# Side-chain requirements of a minibinder directed at spermidine synthase

The target is spermidine synthase, possibly a single domain of it, with the sequence: MNKTMQAKIWNHAQWVKETDPKALRGMFDELLRKAGFNVLSCTEHHFSPQGYTALWLLSESHFAVHTFPEFGRTYIELSSCNLDFYLNFLSMTKEL

The starting design is an 85-residue minibinder with the sequence: GKSLKERLLIKKRLEQFDEFMAKIAEAMNEGLSKINDIEEKYERKAEYAKTAERTVKLFYEFAENGELPDEINEEITFVYEVPEQ

A model of the two together, with the target as the first chain:
């Protein structure tokens, strides 16, 4: 027998100009922790001939990065059930 | 995305992305196995499934129609099931 649950998340996505995987990984490792998130793991994949995807599993949700160096930008997406951490992170990404 | 070249590049990436999503699903299952609270585990699993499928569909729509918003901000409410016991 299953129990039906309901949840709410806040979802933010935007483009950023940085496309270098190492720069993105280092920057978001830091920004997520500074925003208050607890990072459980990060899984990354490099596509051939180019492109990079990474996903951070957070205690509160997840964060994803998808690069498109072919047109010079990167898509990022944060989903979180913690509004305060979510808003902290958004304040840090406004300048990217 | 306004140019045909950009749309074709994303379409090509989406073909590779499907293969990657299988690897990501494996990594997510391993990460979820570290969560001891069953309600938290199933919430995280459902949340990931909900948003990952949405992101893939968004990129397919971009490749087809050439429109992708510059920014998204939204609240998403969803239901999920947790095994009792």
């Amino acid at each position: 027998m299953n129990k039906t649950m309901q949840a709410k998340i806040w979802n933010h996505a935007q483009w950023v100009k940085e496309t270098d995987p190492k720069a993105l990984r280092g920057m978001f490792d830091e920004l997520l922790r500074k925003a208050g998130f607890n990072v459980l793991s990060c899984t990354e994949h490099h596509f051939s001939p180019q492109g990079y995807t990474a996903l951070w599993l957070l205690s509160e949700s997840h964060f994803a990065v998808h690069t498109f160096p072919e047109f010079g930008r990167t898509y990022i997406e944060l989903s979180s059930c913690n509004l305060d951490f979510y808003l902290n992170f958004l304040s840090m990404t406004k300048e990217l | 995305g306004k140019s045909l070249k950009e749309r074709l590049l994303i379409k090509k990436r989406l073909e590779q992305f499907d293969e990657f999503m299988a690897k990501i699903a494996e990594a997510m299952n391993e990460g979820l196995s570290k969560i001891n609270d069953i309600e938290e585990k199933y919430e995280r699993k459902a949340e990931y499934a909900k948003t990952a499928e949405r992101t893939v569909k968004l990129f397919y729509e971009f490749a087809e129609n050439g429109e992708l918003p510059d920014e998204i901000n939204e609240e998403i409410t969803f239901v999920y099931e947790v095994p009792e016991q």

The site lies mainly on the target's β-strands and adjoining loops. The binder's first helix runs from target Phe71 past Phe47 and His45 to Leu57, and its second helix crosses target His62, Glu77 and Phe68. A loop then passes target Trp15 and leads into a strand, which pairs through backbone hydrogen bonds with the target's N-terminal segment as far as Ala13.

All structures and effects on binding described here are computed predictions, not laboratory measurements. Each mutant of the binder is compared with the template, the best design up to that point.

## 1. Arginine 13 to leucine

Changing arginine 13 to leucine in the first helix is predicted to be tolerated, and the template stays as it is. Leucine keeps the contact with target Phe68 but gives up a salt bridge to Glu70 and hydrogen bonds to the Gln50 and Thr67 backbone. These polar interactions apparently add little, perhaps because water competes for them.

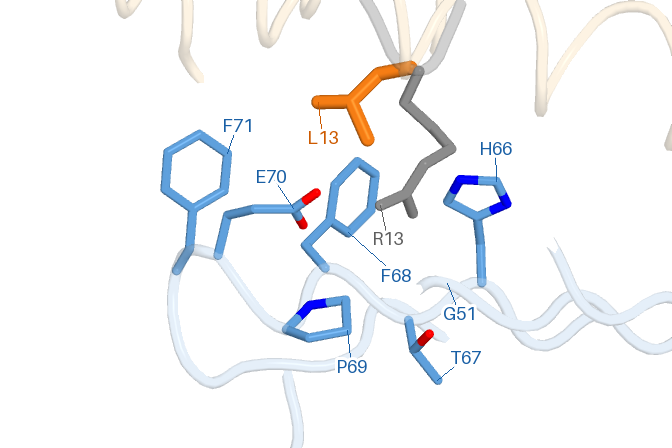
Arginine 13 to leucine near target Thr67, Phe68 and Glu70, with the old side chain gray, the new one orange and target residues blue. Each close-up shows one of several predicted models, with close polar atoms joined by dashes; the text follows the consensus of the predictions, so the two can differ.

## 2. Phenylalanine 62 to isoleucine

Predicted affinity rises on mutating phenylalanine 62 to isoleucine, and this mutant becomes the template. The phenylalanine, in the second helix, has no consistent partner, whereas isoleucine meets target Trp15, Phe68 and Phe71. A compact branched group probably fits among these rings more easily than another ring does.

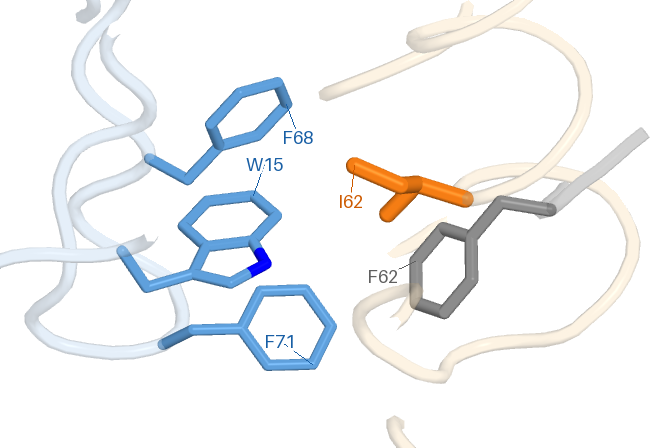
Phenylalanine 62 to isoleucine, with target Trp15, Phe68 and Phe71.

## 3. Valine 79 to threonine

The strand mutation valine 79 to threonine is predicted to be harmless, but is not adopted here. Valine only grazes target Thr4, Met5 and Gln6, while threonine rests against Thr4. Both are β-branched and suit a strand, which may explain their equivalence.

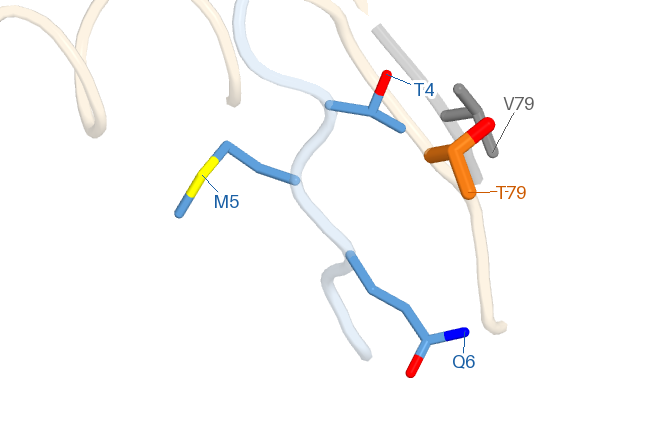
Valine 79 to threonine beside target Thr4, Met5 and Gln6.

## 4. Leucine 68 to alanine and valine 79 to threonine

Combining leucine 68 to alanine with valine 79 to threonine is predicted to be advantageous, and both enter the template. In the loop, leucine touches target Trp15, Phe71 and Arg73; alanine touches Trp15 and Tyr75. Binder Thr79 again meets target Thr4. Since threonine alone is neutral, the gain probably depends on alanine, which may let the loop settle closer.

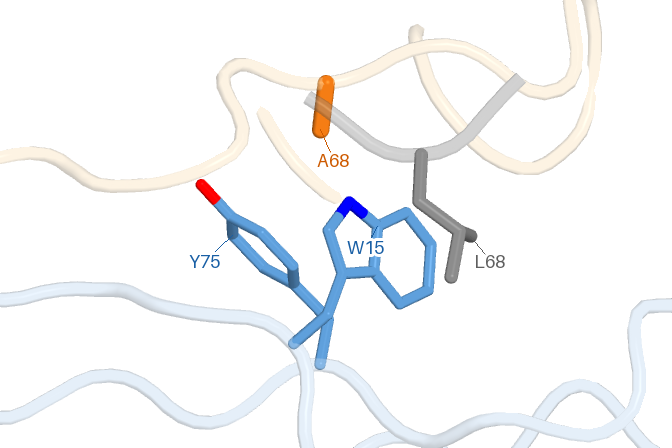
Leucine 68 to alanine near target Trp15 and Tyr75, with the old binder superimposed on the new pose.

## 5. Glutamine 16 to leucine

With glutamine 16 changed to leucine, predicted affinity falls. Either side chain reaches from the first helix to target Phe47, but only glutamine hydrogen-bonds to His45 and the Ser48 backbone. Nonpolar contact alone seems a poor substitute for the amide, and glutamine is retained.

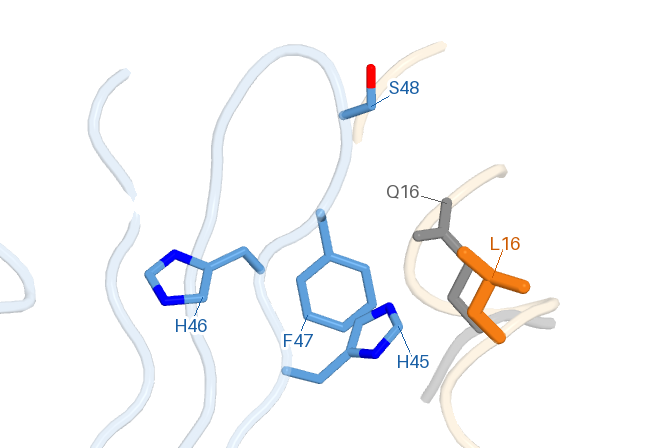
Glutamine 16 to leucine, with target His45, Phe47 and Ser48.

## 6. Alanine 68 to proline

Mutating alanine 68 to proline is predicted to be harmful, so alanine stays. Proline keeps target Trp15 but exchanges Tyr75 for Phe71, resembling the earlier leucine, and binder Gln16 loses its hydrogen bond to target His45. Both larger residues may seat the binder less favorably than alanine does.

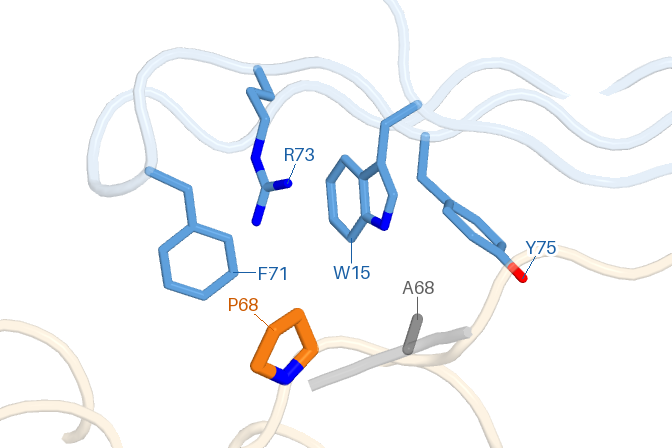
Alanine 68 to proline among target Trp15, Phe71 and Tyr75.

## 7. Phenylalanine 17 to threonine and glutamate 74 to serine

The mutant carrying phenylalanine 17 to threonine and glutamate 74 to serine is inferior by the score and is set aside. Threonine loses the ring's contacts with target Phe47 and His66. In the strand, serine preserves backbone pairing with target Asn11 and adds a side-chain hydrogen bond to it. Lost aromatic packing is a plausible cause, but neither mutation is tested alone.

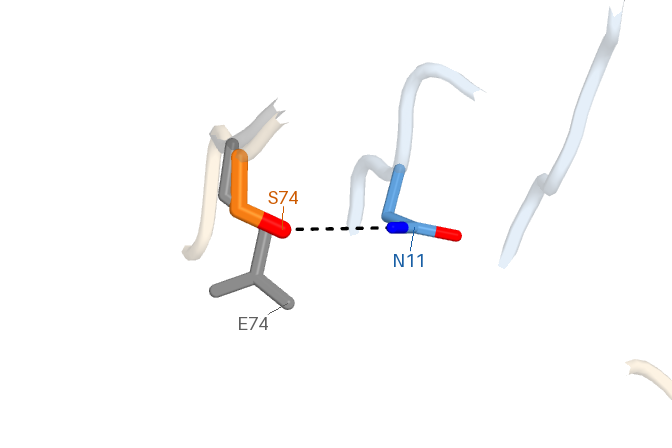
Glutamate 74 to serine opposite target Asn11.

## 8. Glutamate 47 to isoleucine

Predicted affinity increases when glutamate 47 is changed to isoleucine, giving a new template. From the second helix, glutamate contacts target Cys81; isoleucine also reaches Ile9 and Ser61. Nearby, binder Thr51 gains a hydrogen bond to target Ser61. A hydrocarbon probably suits this partly nonpolar patch better than a carboxylate, which is costly to remove from water.

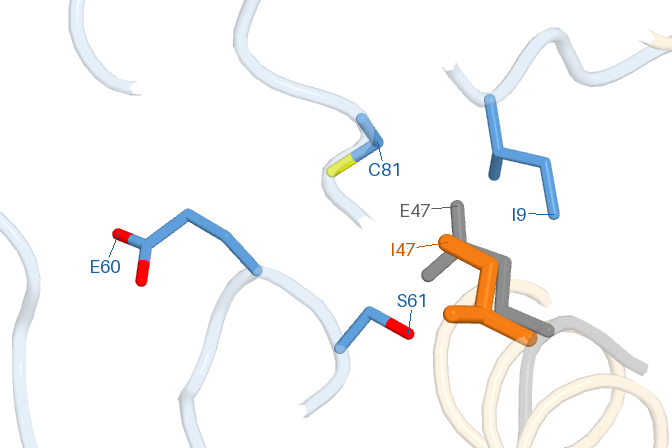
Glutamate 47 to isoleucine, with target Ile9, Ser61 and Cys81.

## 9. Tyrosine 48 to phenylalanine

Converting tyrosine 48 to phenylalanine is predicted to be severely damaging, and the mutation is dropped. Tyrosine, in the second helix, lies against target Leu57 and Ser61 and hydrogen-bonds to the Leu58 backbone. Phenylalanine lacks the hydroxyl and retains only Leu57. Contacts also shift along the binder's first helix, suggesting that the disturbance spreads.

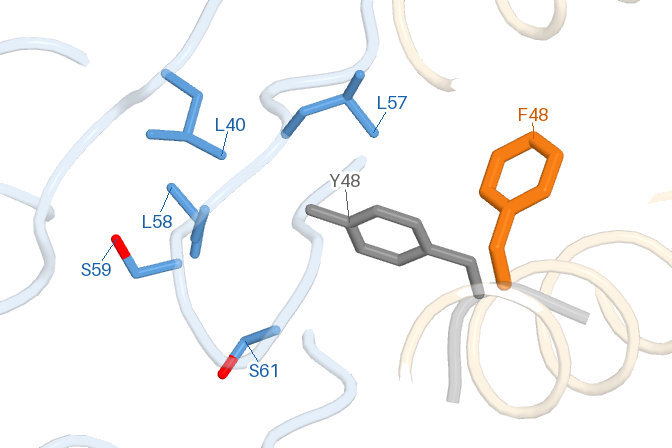
Tyrosine 48 to phenylalanine near target Leu57, Leu58 and Ser61.

## 10. Tyrosine 48 to valine

Predicted affinity decreases with tyrosine 48 to valine, so tyrosine remains. The short side chain makes no persistent contact with the target, and binder Thr51 loses its bond to target Ser61. Both replacements remove the hydrogen bond to target Leu58, which points to its importance. The contacts do not settle why phenylalanine fares worse than valine.

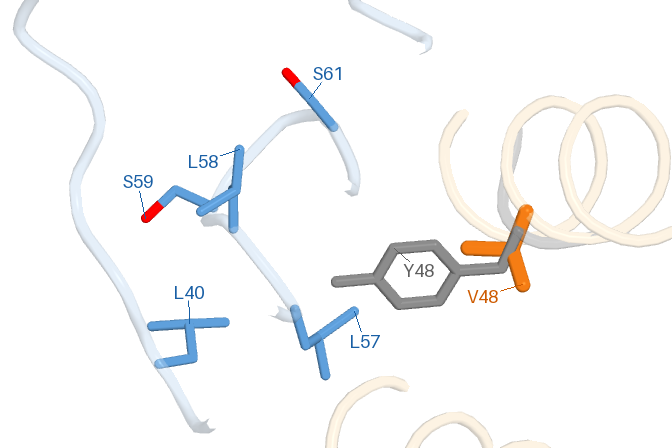
Tyrosine 48 to valine near target Leu57, Leu58 and Ser61.

## 11. Tyrosine 80 to leucine

Changing tyrosine 80 to leucine is predicted to be tolerated, without displacing the template. Leucine maintains backbone pairing with target Met5 and contact with Met5 and Gln6, though not Ala7. This strand position appears to rely more on its backbone than on its ring.

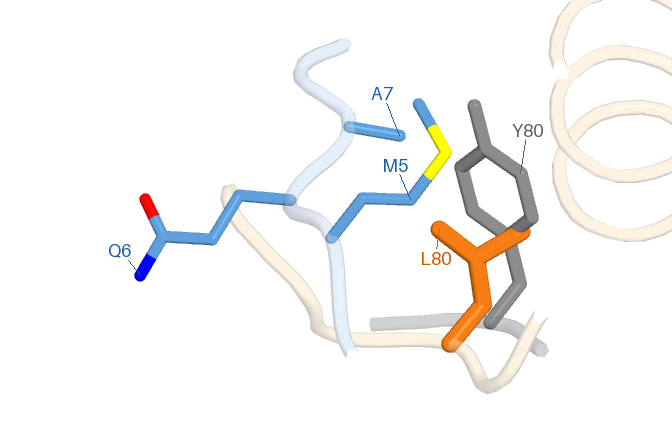
Tyrosine 80 to leucine alongside target Met5, Gln6 and Ala7.

## 12. Glutamine 16 to phenylalanine and aspartate 70 to threonine

Together, glutamine 16 to phenylalanine and aspartate 70 to threonine are predicted to be harmful, and neither is kept. Phenylalanine touches target His45 and Phe47 but cannot reproduce the hydrogen bonds to His45 and Ser48. Binder loop position 70 only skims the target with either residue. The result agrees with that for leucine at position 16, although an effect of threonine cannot be excluded.

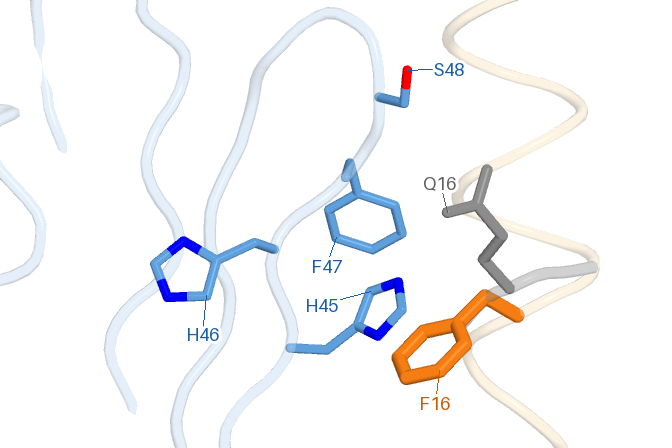
Glutamine 16 to phenylalanine, with target His45, Phe47 and Ser48.

## 13. Threonine 55 to lysine

Mutating threonine 55 to lysine leaves predicted affinity essentially unchanged, and the template stands. Threonine hydrogen-bonds from the second helix to target His62 and Glu77. Lysine instead stretches along target His62, Phe63, Ala64 and Glu77 and bonds to Ser79. Its wider reach may offset the bonds it gives up.

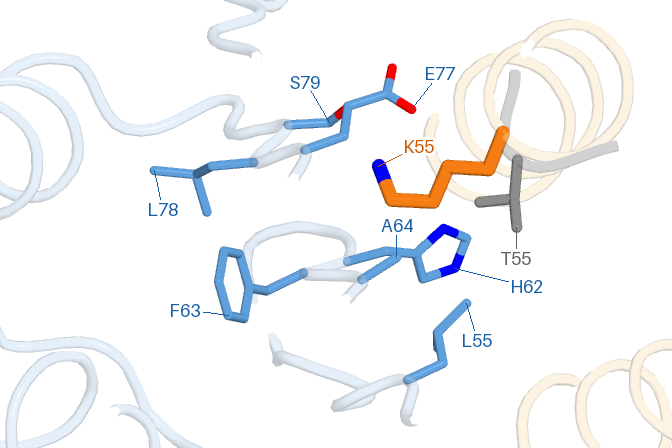
Threonine 55 to lysine among target His62, Ala64, Glu77 and Ser79.

## 14. Isoleucine 24 to valine and glycine 31 to alanine

The pairing of isoleucine 24 to valine with glycine 31 to alanine is superior by the score, and both are carried forward. Valine preserves the contacts with target Thr43 and Leu55, while alanine just brushes Leu40 and Leu57. These small differences do not clearly explain the gain. Alanine may stabilize the first helix relative to glycine, but the two contributions are not separated.

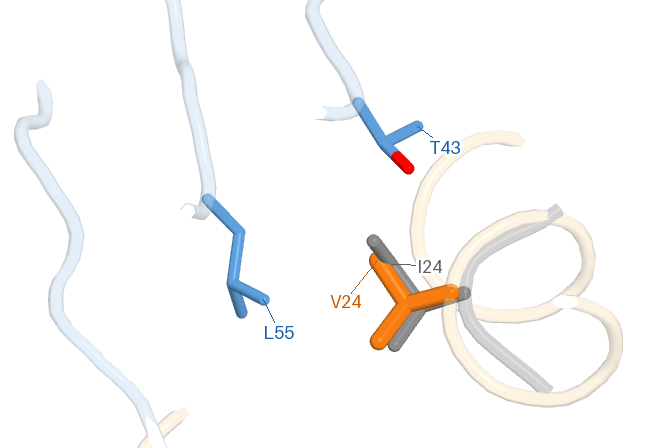
Isoleucine 24 to valine beside target Thr43 and Leu55.

## 15. Phenylalanine 20 to serine and isoleucine 62 to leucine

Predicted affinity falls sharply with phenylalanine 20 to serine and isoleucine 62 to leucine, and the mutant is discarded. The ring covers target Thr43 to His45 and Thr53 to Leu55, a surface that serine scarcely reaches. Leucine keeps the same target partners as isoleucine: Trp15, Phe68 and Tyr75. The contacts suggest the missing ring as a cause, although the mutations are not tested separately.

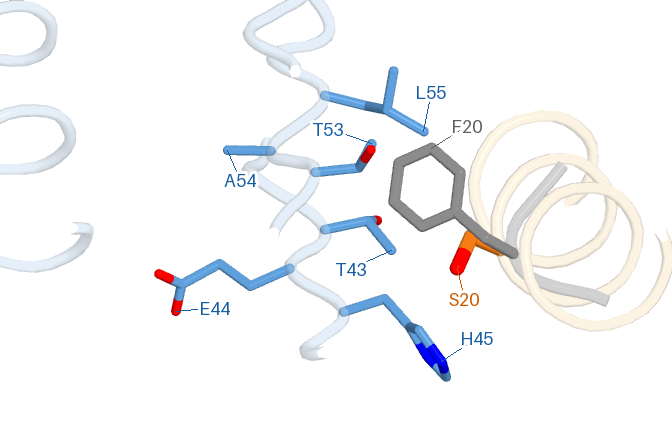
Phenylalanine 20 to serine over target Thr43, His45, Thr53 and Leu55.

## 16. Isoleucine 72 to glutamate and asparagine 73 to phenylalanine

Introducing isoleucine 72 to glutamate and asparagine 73 to phenylalanine is predicted to be harmless, and the template is unaltered. Glutamate keeps backbone pairing with target Ala13 but loses the side-chain contact there. Both positions give up hydrogen bonds to target His12, while phenylalanine leans against His12 and Leu90. New backbone bonds from the binder's loop to target Trp15 may help balance the losses.

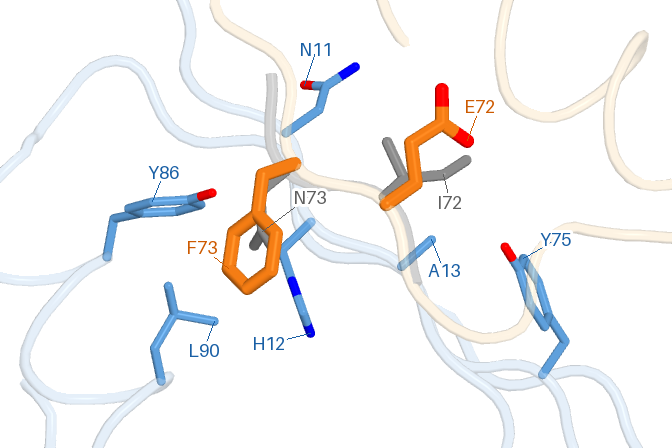
Isoleucine 72 to glutamate and asparagine 73 to phenylalanine, with target His12, Ala13 and Leu90.

## 17. Leucine 9 to phenylalanine

Predicted affinity holds steady on changing leucine 9 to phenylalanine, which is not adopted. Leucine touches target Pro49, and the ring extends this contact to Gln50 and Glu70. Covering these polar residues with a larger hydrophobic group apparently brings little benefit.

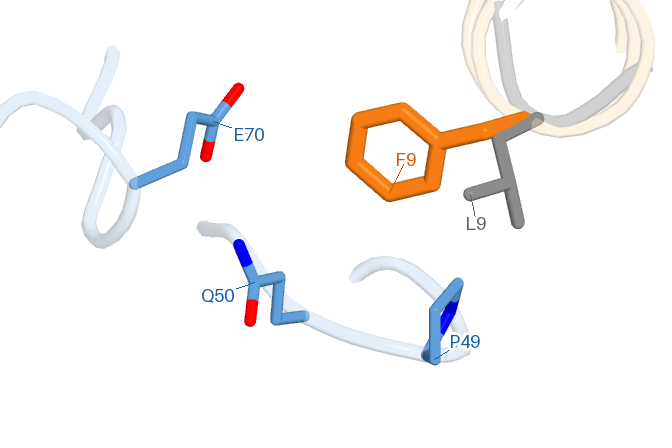
Leucine 9 to phenylalanine near target Pro49, Gln50 and Glu70.

## The resulting design and the target's preferences

The best design overall is mutant 14, which is far superior to the start by the score. It carries isoleucine 24 to valine, glycine 31 to alanine, glutamate 47 to isoleucine, phenylalanine 62 to isoleucine, leucine 68 to alanine and valine 79 to threonine.

Its sequence is: GKSLKERLLIKKRLEQFDEFMAKVAEAMNEALSKINDIEEKYERKAIYAKTAERTVKLFYEIAENGEAPDEINEEITFTYEVPEQ

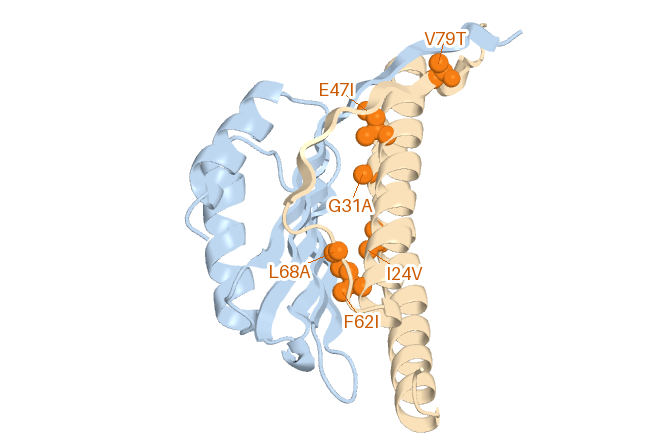
The final complex, with the target pale blue, the binder pale orange and side chains that differ from the start as orange spheres.

The predictions favor a binder that pairs a strand with the target's N-terminal segment and lays well-fitted helical side chains across the sheet. Branched aliphatic residues suit binder position 47, beside target Ile9 and Cys81, and position 62, among target Trp15, Phe68 and Tyr75. Alanine is preferred to leucine or proline at loop position 68, and binder Val24 and Ala31 are favored as a pair.

The polar side chains that appear most valuable are binder Tyr48, bonded to the backbone of target Leu58, and binder Gln16, bonded to target His45 and Ser48. Aromatic rings at binder positions 17 and 20 also seem worth keeping, though that evidence comes from double mutants. Binder positions 9, 13, 55, 72, 73, 79 and 80 accept the substitutions tried. The predictions chiefly argue against nonpolar replacements at positions 16 and 48, a carboxylate at 47, extra bulk at 62 or 68 and, more tentatively, small polar residues at 17 and 20.